Target, a bacterial lipoyl-binding domain-containing protein (possibly just one domain of it): MIELVISQEEWPAEQQVDGMVAEWKAAVGDTVKLGETILEIVVVKTNMEVPAPVSGILQEICVAKGELFKPETVLARIG

Starting minibinder, 89 residues: SKSEKELKEELFKKADELKDQIKKGKVKKVSDVKGEVDEIVDLIEKIAEKKGMSSENMKFYMKVAVEAVAKGKNEKMVRILDAVIAWAQ

A model of the two together, with the target as the first chain:
């Protein structure tokens, strides 16, 4: 089971503010491919497209659309 | 017309006032914040225009903030207002 996270190093260089999930582009039960954009997030001025870190099945969405999260938060589980 | 600086100062004032109302327990339902939210969204649009940026991210934030108030999760609006202030800087 691989956890999808955005690390502190990947966080935009702006202030320590929460990010927000803008859209999940895959659903629980979907097969995703390594590098496929499965999530879009917003961190203040920055939109980020988040690729799947592995190929597999999206097993769990941990942070729903419209929810705030901090760096290192587990966003999803793929396996 | 108002300058970017004047618009930002007005946004900061209105956002801080709304945060204060929440902290004082004066916000119980969406109608308690609707007027203030509408004014803040208008300022977001004007500031975005002055900066040559899209207003869509901050409007999405404000939509989520209103939904949070509808669910009684008022502290989420406070966190979103902080993000809006940071965006406008």
């Amino acid at each position: 089971m691989i956890e999808l996270v955005i690390s502190q190093e990947e966080w935009p260089a702006e202030q320590q503010v929460d990010g927000m999930v803008a859209e999940w582009k895959a659903a629980v039960g979907d097969t995703v491919k390594l590098g496929e954009t499965i999530l879009e997030i917003v961190v203040v001025k920055t939109n980020m497209e988040v690729p799947a870190p592995v190929s597999g099945i999206l097993q769990e969405i941990c942070v729903a659309k419209g929810e705030l999260f901090k760096p290192e938060t587990v966003l999803a589980r793929i396996g | 017309s108002k300058s970017e600086k004047e618009l930002k100062e007005e946004l900061f004032k209105k956002a801080d006032e709304l945060k204060d109302q929440i902290k004082k327990g004066k916000v119980k339902k969406v109608s308690d914040v609707k007027g203030e939210v509408d004014e803040i969204v208008d300022l977001i649009e004007k500031i975005a225009e002055k900066k040559g940026m899209s207003s869509e991210n901050m409007k999405f934030y404000m939509k989520v903030a209103v939904e949070a108030v509808a669910k009684g999760k008022n502290e989420k609006m406070v966190r979103i207002l902080d993000a809006v202030i940071a965006w406008a800087q």

The site on the target combined strand residues (Met20, Val21, Ala22, Val42, Val43, Thr46, Asn47, Gly66, Glu67, Leu68) with loop residues (Gln15, Val17, Asp18, Val44, Lys45, Lys65, Lys70). Every structure and binding outcome here came from computation, not experiment. Each variant was built on the baseline, the best design up to that point, and compared with it. All mutations were in the binder, which began without a reliably modelled position on the target.

## Variant 1

Lys34 to Glu in helix 2 and Phe60 to Leu in helix 3 left predicted binding about the same. Neither design docked convincingly, so there were no trustworthy contacts to compare. The starting design remained the baseline.

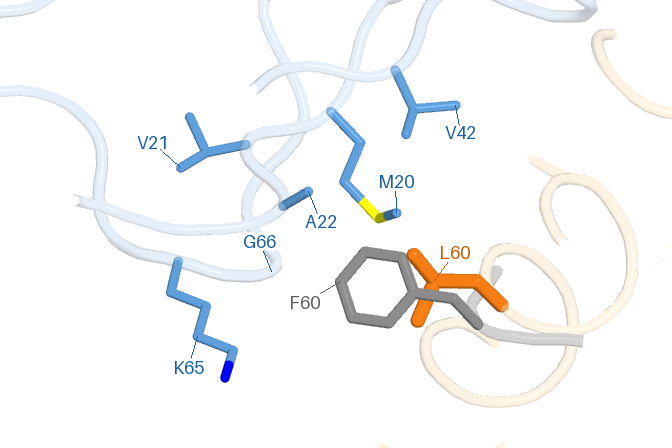
Phe60 to Leu, with target Met20, Ala22 and Lys65; in the close-ups, old side chains are gray, new ones orange and target residues blue. Throughout, dashed lines are the polar contacts of just the one model drawn; the text counts only contacts that most of the models share.

## Variant 2

With Tyr61 to Leu and Val64 to Glu, both in helix 3, the design was predicted to bind more weakly. Its placement was still uncertain, so contacts could not explain the decline. Both mutations were dropped.

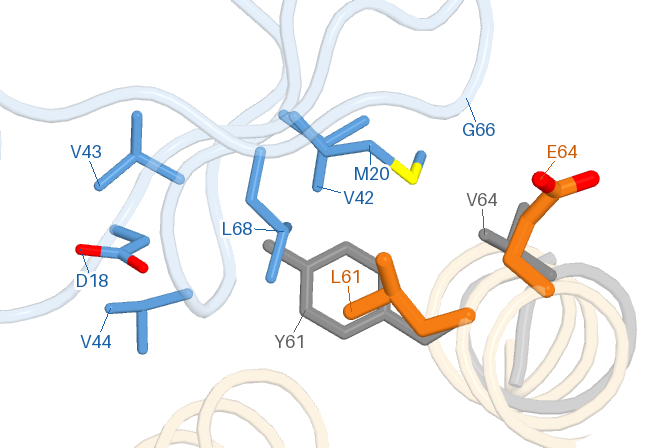
Tyr61 to Leu and Val64 to Glu, with target Met20, Val42, Val44 and Gly66.

## Variant 3

Ala83 to Leu and Ala86 to Ile, in helix 4, gave a design predicted to bind much more tightly. A credible docking arrangement appeared for the first time. Leu83 grazed target Val17, Asp18, Val44 and Leu68, while Ile86 made no consistent contact.

Such light contact hardly accounted for the gain. The larger hydrophobic side chains may have helped settle helix 4 for binding, though neither was tested alone. This became the baseline.

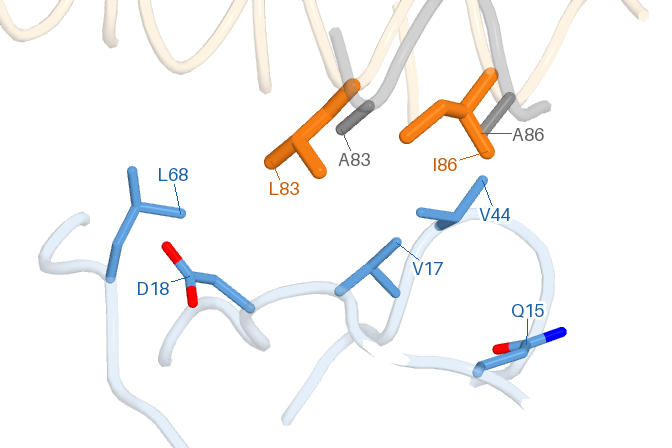
Ala83 to Leu and Ala86 to Ile, with target Val17, Asp18, Val44 and Leu68.

## Variant 4

Changing Trp87 to His in helix 4 made predicted binding much weaker. Histidine still lay against target Val44 and Lys45, as tryptophan had. Elsewhere, however, binder Met53 left Lys45, Met58 left Val44, and Asn57 lost its hydrogen bond to the Val44 backbone. The broad indole ring probably supported that whole cluster in a way the smaller, more polar imidazole could not. Trp87 stayed.

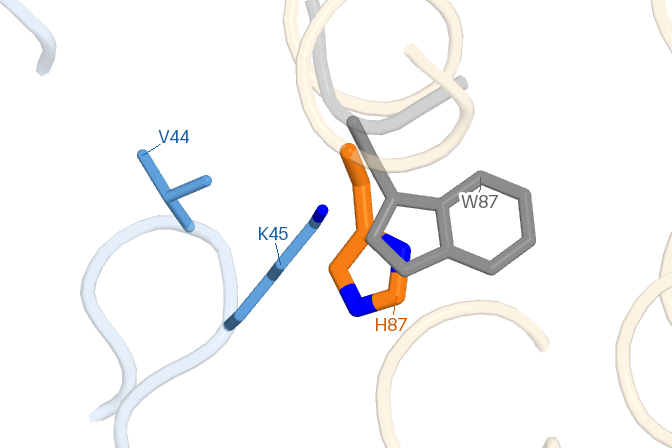
Trp87 to His, with target Val44 and Lys45.

## Variant 5

A variant combining Met58 to Gln in helix 3 and Lys76 to Arg in helix 4 was predicted to bind far more weakly. Met58 had packed against target Val44. Gln58 hydrogen-bonded to that residue's backbone instead, and binder Asn57 lost its own bond there.

Lys76 had formed a hydrogen bond to the target's Gly66 backbone and a salt bridge with Glu67, whereas Arg76 only brushed Gly66. Keeping the charge had not kept the interactions. Either mutation could have been responsible, and both were discarded.

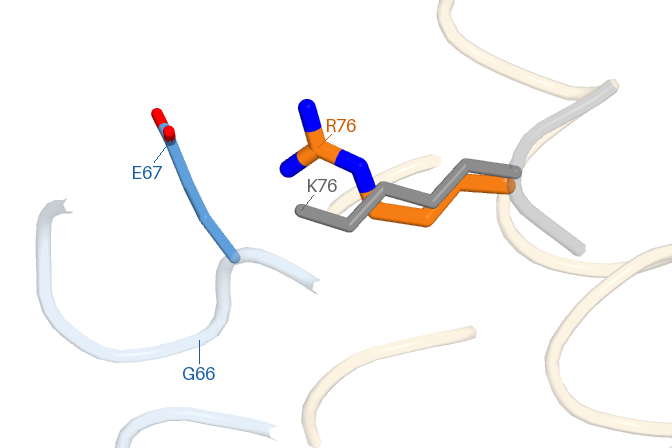
Lys76 to Arg, with target Gly66 and Glu67.

## Variant 6

Phe60 to Leu, now alone and on the current baseline, was predicted to weaken binding greatly. The ring had covered target Met20, Ala22 and Lys65. Leucine reached only Met20, and binder Ile80 lost its packing on that methionine. The patch seemed to need a wide, flat side chain, so Phe60 was retained. The same swap had probably gone unnoticed in variant 1 because there was no settled interface to damage.

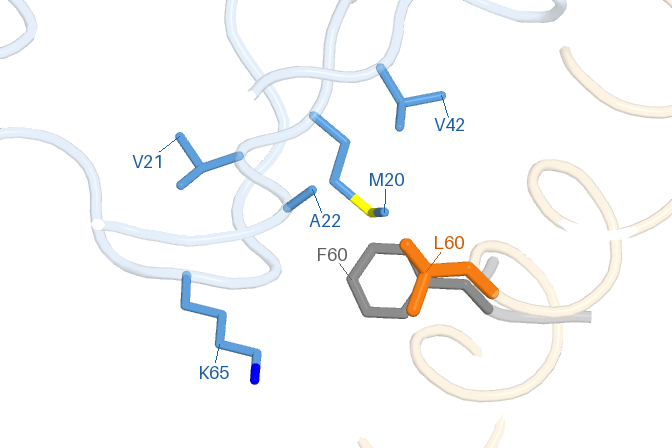
Phe60 to Leu, with target Met20, Ala22 and Lys65.

## Variant 7

Lys51 to Arg in helix 2 came with Met53 to Glu in the following loop, and the design was predicted to bind more tightly. Met53 had simply rested against target Lys45, while Glu53 formed a salt bridge with it. Arg51, like the lysine before it, kept a positive charge near Lys45. The new charge pair was the likelier explanation, although the mutations were never separated. Both entered the baseline.

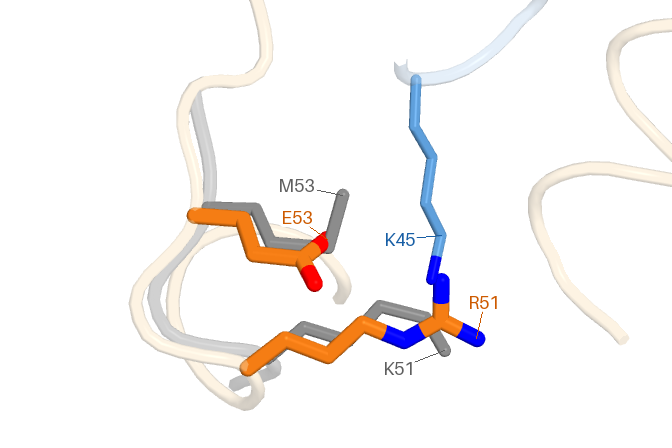
Met53 to Glu and Lys51 to Arg, with target Lys45.

## Variant 8

Predicted binding was essentially unchanged by Ile22 to Val in helix 1 plus Lys76 to Leu. Neither residue at position 22 touched the target consistently. Leu76 gave up the bonds to target Gly66 and Glu67 but packed against Leu68, which binder Leu83 now also packed against. Hydrophobic contact may have made up for the lost polar interactions. The baseline stayed as it was.

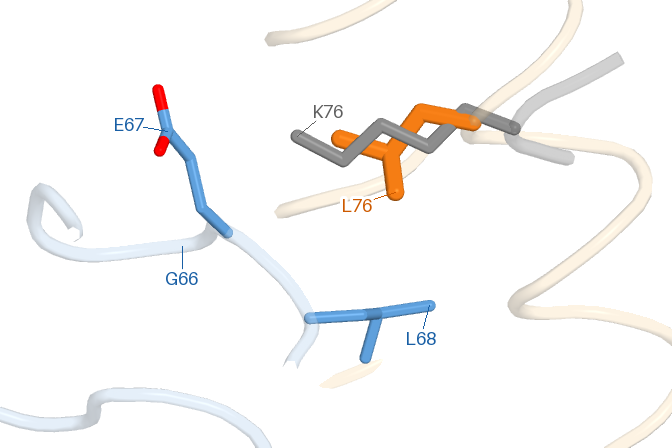
Lys76 to Leu, with target Gly66, Glu67 and Leu68.

## Variant 9

Pairing Ile22 to Val with Trp87 to Phe produced a design predicted to bind more weakly. Val22 again made no lasting contact. Phe87 held on to target Lys45 but lost Val44, which binder Ile86 picked up. The smaller ring was the more plausible cause, in line with the histidine result. Neither mutation was kept.

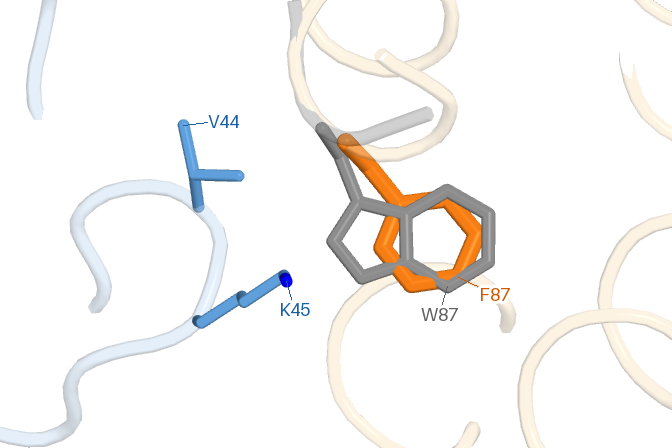
Trp87 to Phe, with target Val44 and Lys45.

## Variant 10

After Ala65 to Leu in helix 3, the design was predicted to bind more tightly. The contacts did not explain this. Position 65 had no stable contact with the target before or after, and the only new feature put binder Arg79 near the similarly charged target Lys70. Leucine may have improved packing within the binder. It was carried forward.

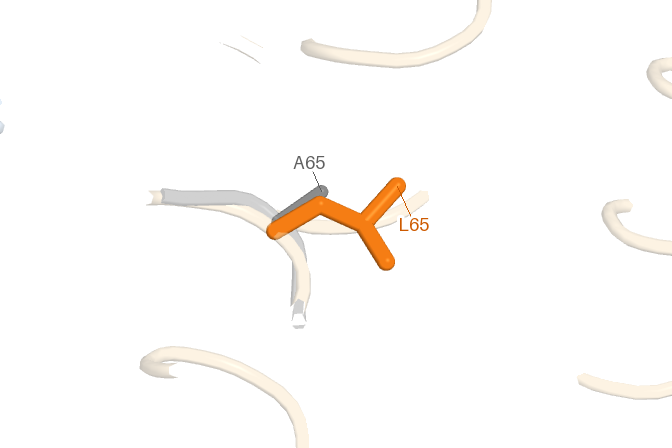
Ala65 to Leu, with no target residue close enough to be drawn.

## Variant 11

Phe60 to Ile, together with Arg79 to Lys in helix 4, weakened predicted binding. Phe60 had packed against target Met20 and Ala22, but isoleucine only skimmed Met20. Lys79 kept arginine's packing on target Leu68 and no longer sat close to Lys70, but it lost the salt bridge with Asp18. Either the missing ring or the missing bridge could have mattered, and both mutations were set aside.

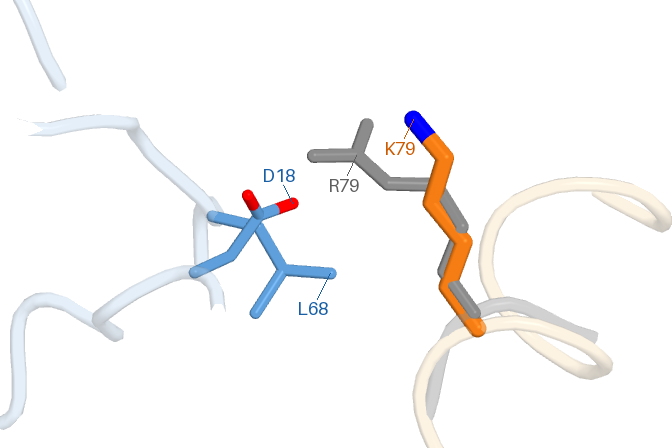
Arg79 to Lys, with target Asp18 and Leu68.

## Variant 12

The single mutation Asn57 to Ser, in helix 3, was predicted to make binding much weaker. Asparagine had packed against target Val42 while hydrogen-bonding to Asn47 and the Val44 backbone. Serine kept only the Asn47 bond, and the salt bridge from binder Glu53 to target Lys45 disappeared too. Serine was probably too short to replace an amide that linked several parts of the site. Asn57 remained.

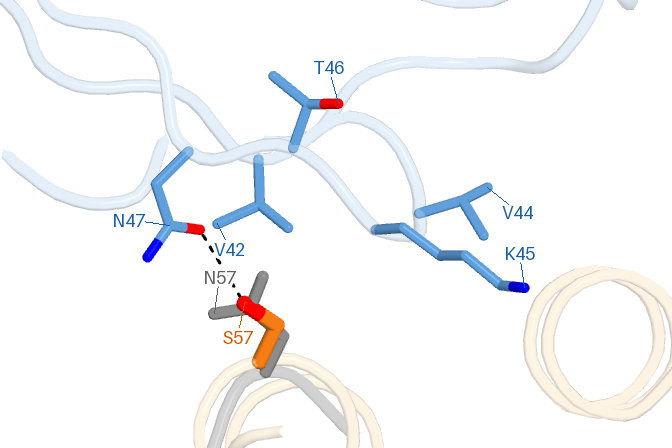
Asn57 to Ser, with target Val42, Val44, Lys45 and Asn47.

## Variant 13

With Asn57 to His and Phe60 to Leu, the design was predicted to bind far more weakly. His57 packed against target Val42 and Asn47 but formed none of asparagine's hydrogen bonds. Leu60 reached both Met20 and Ala22 this time, yet binder Ile80 lost Met20 and Tyr61 lost Val42. Because Phe60 to Leu had been costly alone, the histidine's share was unclear. The baseline was unchanged.

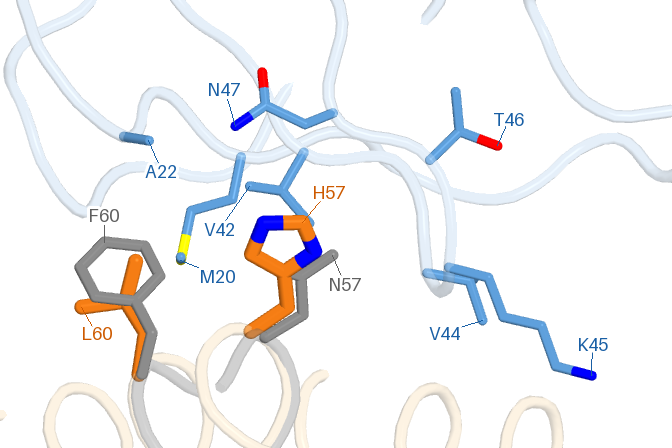
Asn57 to His and Phe60 to Leu, with target Met20, Ala22, Val42, Val44 and Asn47.

## Variant 14

Much weaker binding was predicted for Phe60 to Gln combined with Leu83 to Asn. Gln60 retained target Met20 but not Ala22, and Asn83 traded packing on Asp18 for a hydrogen bond to its backbone. Binder Ile80 again lost Met20, while Arg51 no longer lay near target Lys45. The new bond and the eased repulsion apparently could not offset the loss of hydrophobic surface. Neither mutation was adopted.

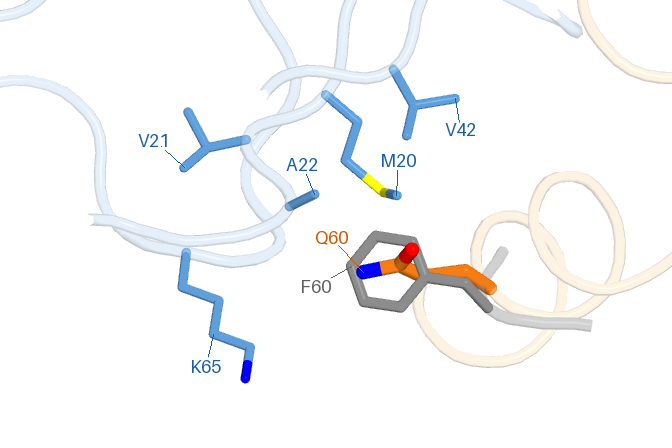
Phe60 to Gln, with target Met20, Ala22 and Val42.

## Variant 15

Leu83 to Lys and Ile86 to Phe together were predicted to weaken binding sharply. Lys83 kept the packing on target Asp18, added a salt bridge to it and reached Val17. Where Ile86 had only grazed Gln15 and Val17, Phe86 packed against them and Val44. Binder Asn57 also gained a hydrogen bond to the target's Lys45 backbone, and Arg79 no longer sat near target Lys70.

These contacts looked favorable and did not explain the result. Partly burying a charge or crowding in a ring may have cost more than it returned. Leu83 and Ile86 stayed.

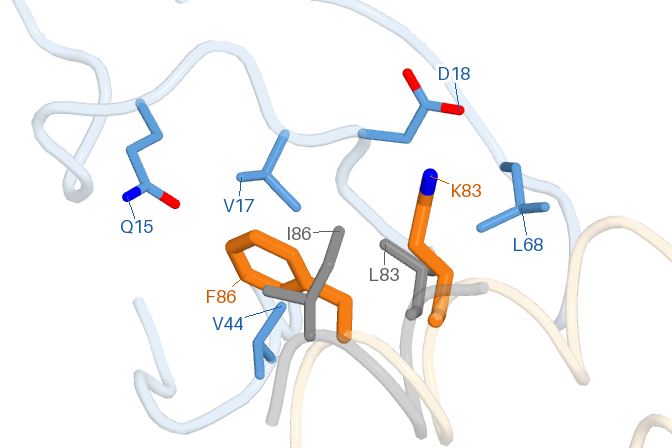
Leu83 to Lys and Ile86 to Phe, with target Gln15, Val17, Asp18 and Val44.

## Variant 16

On its own, Lys76 to Tyr was predicted to bind more weakly. Tyrosine lay against target Glu67 and Leu68, at the expense of the Gly66 hydrogen bond and the Glu67 salt bridge. Leucine had given up the same bonds in variant 8 with no net penalty, so the bulky ring may have fitted this spot less well. Lys76 was kept.

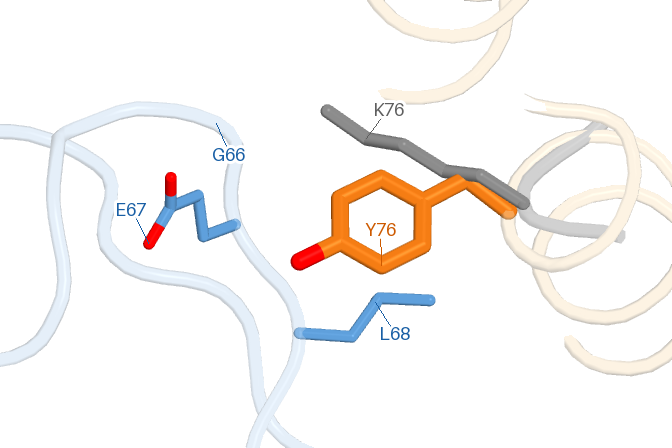
Lys76 to Tyr, with target Gly66, Glu67 and Leu68.

## Variant 17

Phe60 to Leu plus Lys76 to Gln gave a design predicted to bind much more weakly. Leu60 kept target Met20 but lost Ala22, and binder Ile80 came away from Met20. Gln76 preserved the Gly66 backbone bond but, being uncharged, could not form the Glu67 salt bridge. Phe60 to Leu might have explained the drop by itself, leaving glutamine's effect unresolved. Both were dropped.

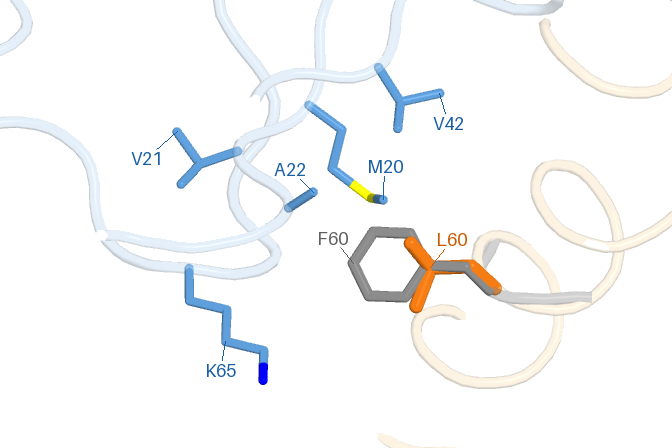
Phe60 to Leu, with target Met20, Ala22 and Lys65.

## The best design

Variant 10 was the best overall: SKSEKELKEELFKKADELKDQIKKGKVKKVSDVKGEVDEIVDLIEKIAEKRGESSENMKFYMKVLVEAVAKGKNEKMVRILDLVIIWAQ

It carried Lys51 to Arg, Met53 to Glu, Ala65 to Leu, Ala83 to Leu and Ala86 to Ile. It had a confidently modelled interface and was predicted to bind far more tightly than the starting design.

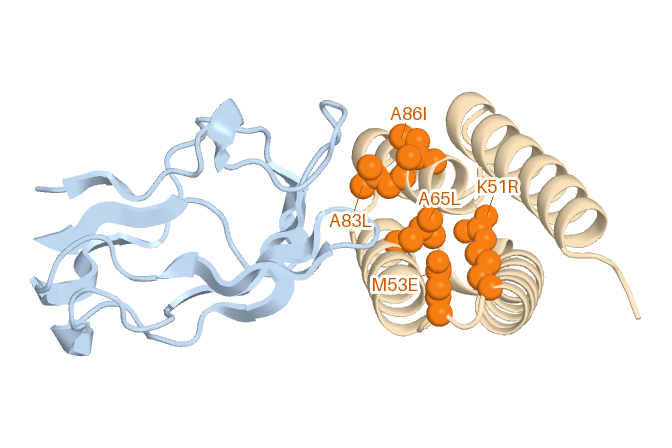
The final complex, with the target pale blue, the binder pale orange and side chains that differ from the start as orange spheres.

## What this target wants

The predictions favored large aromatics on two patches: binder Phe60 over target Met20 and Ala22, and Trp87 over Val44 and Lys45. Binder Met58, Tyr61, Val64 and Ile80 completed the packing around target Met20, Val42 and Val44, although none was tested alone. Leu83 with Ile86 was the preferred pair on helix 4, and Leu65 helped without steady target contact.

Among polar positions, the predictions favored an amide at 57, bonding to target Asn47 and the Val44 backbone. The best design also matched charges, with binder Glu53 facing Lys45, Arg79 facing Asp18 and Lys76 facing Glu67. Position 76 appeared to tolerate leucine too.

The changes to avoid, by these predictions, were shrinking the rings at 60 or 87, shortening Asn57 and putting tyrosine at 76. Polar replacements at 58 or 83 also looked risky, though they came only alongside other mutations, and their new hydrogen bonds or salt bridges did not rescue predicted binding.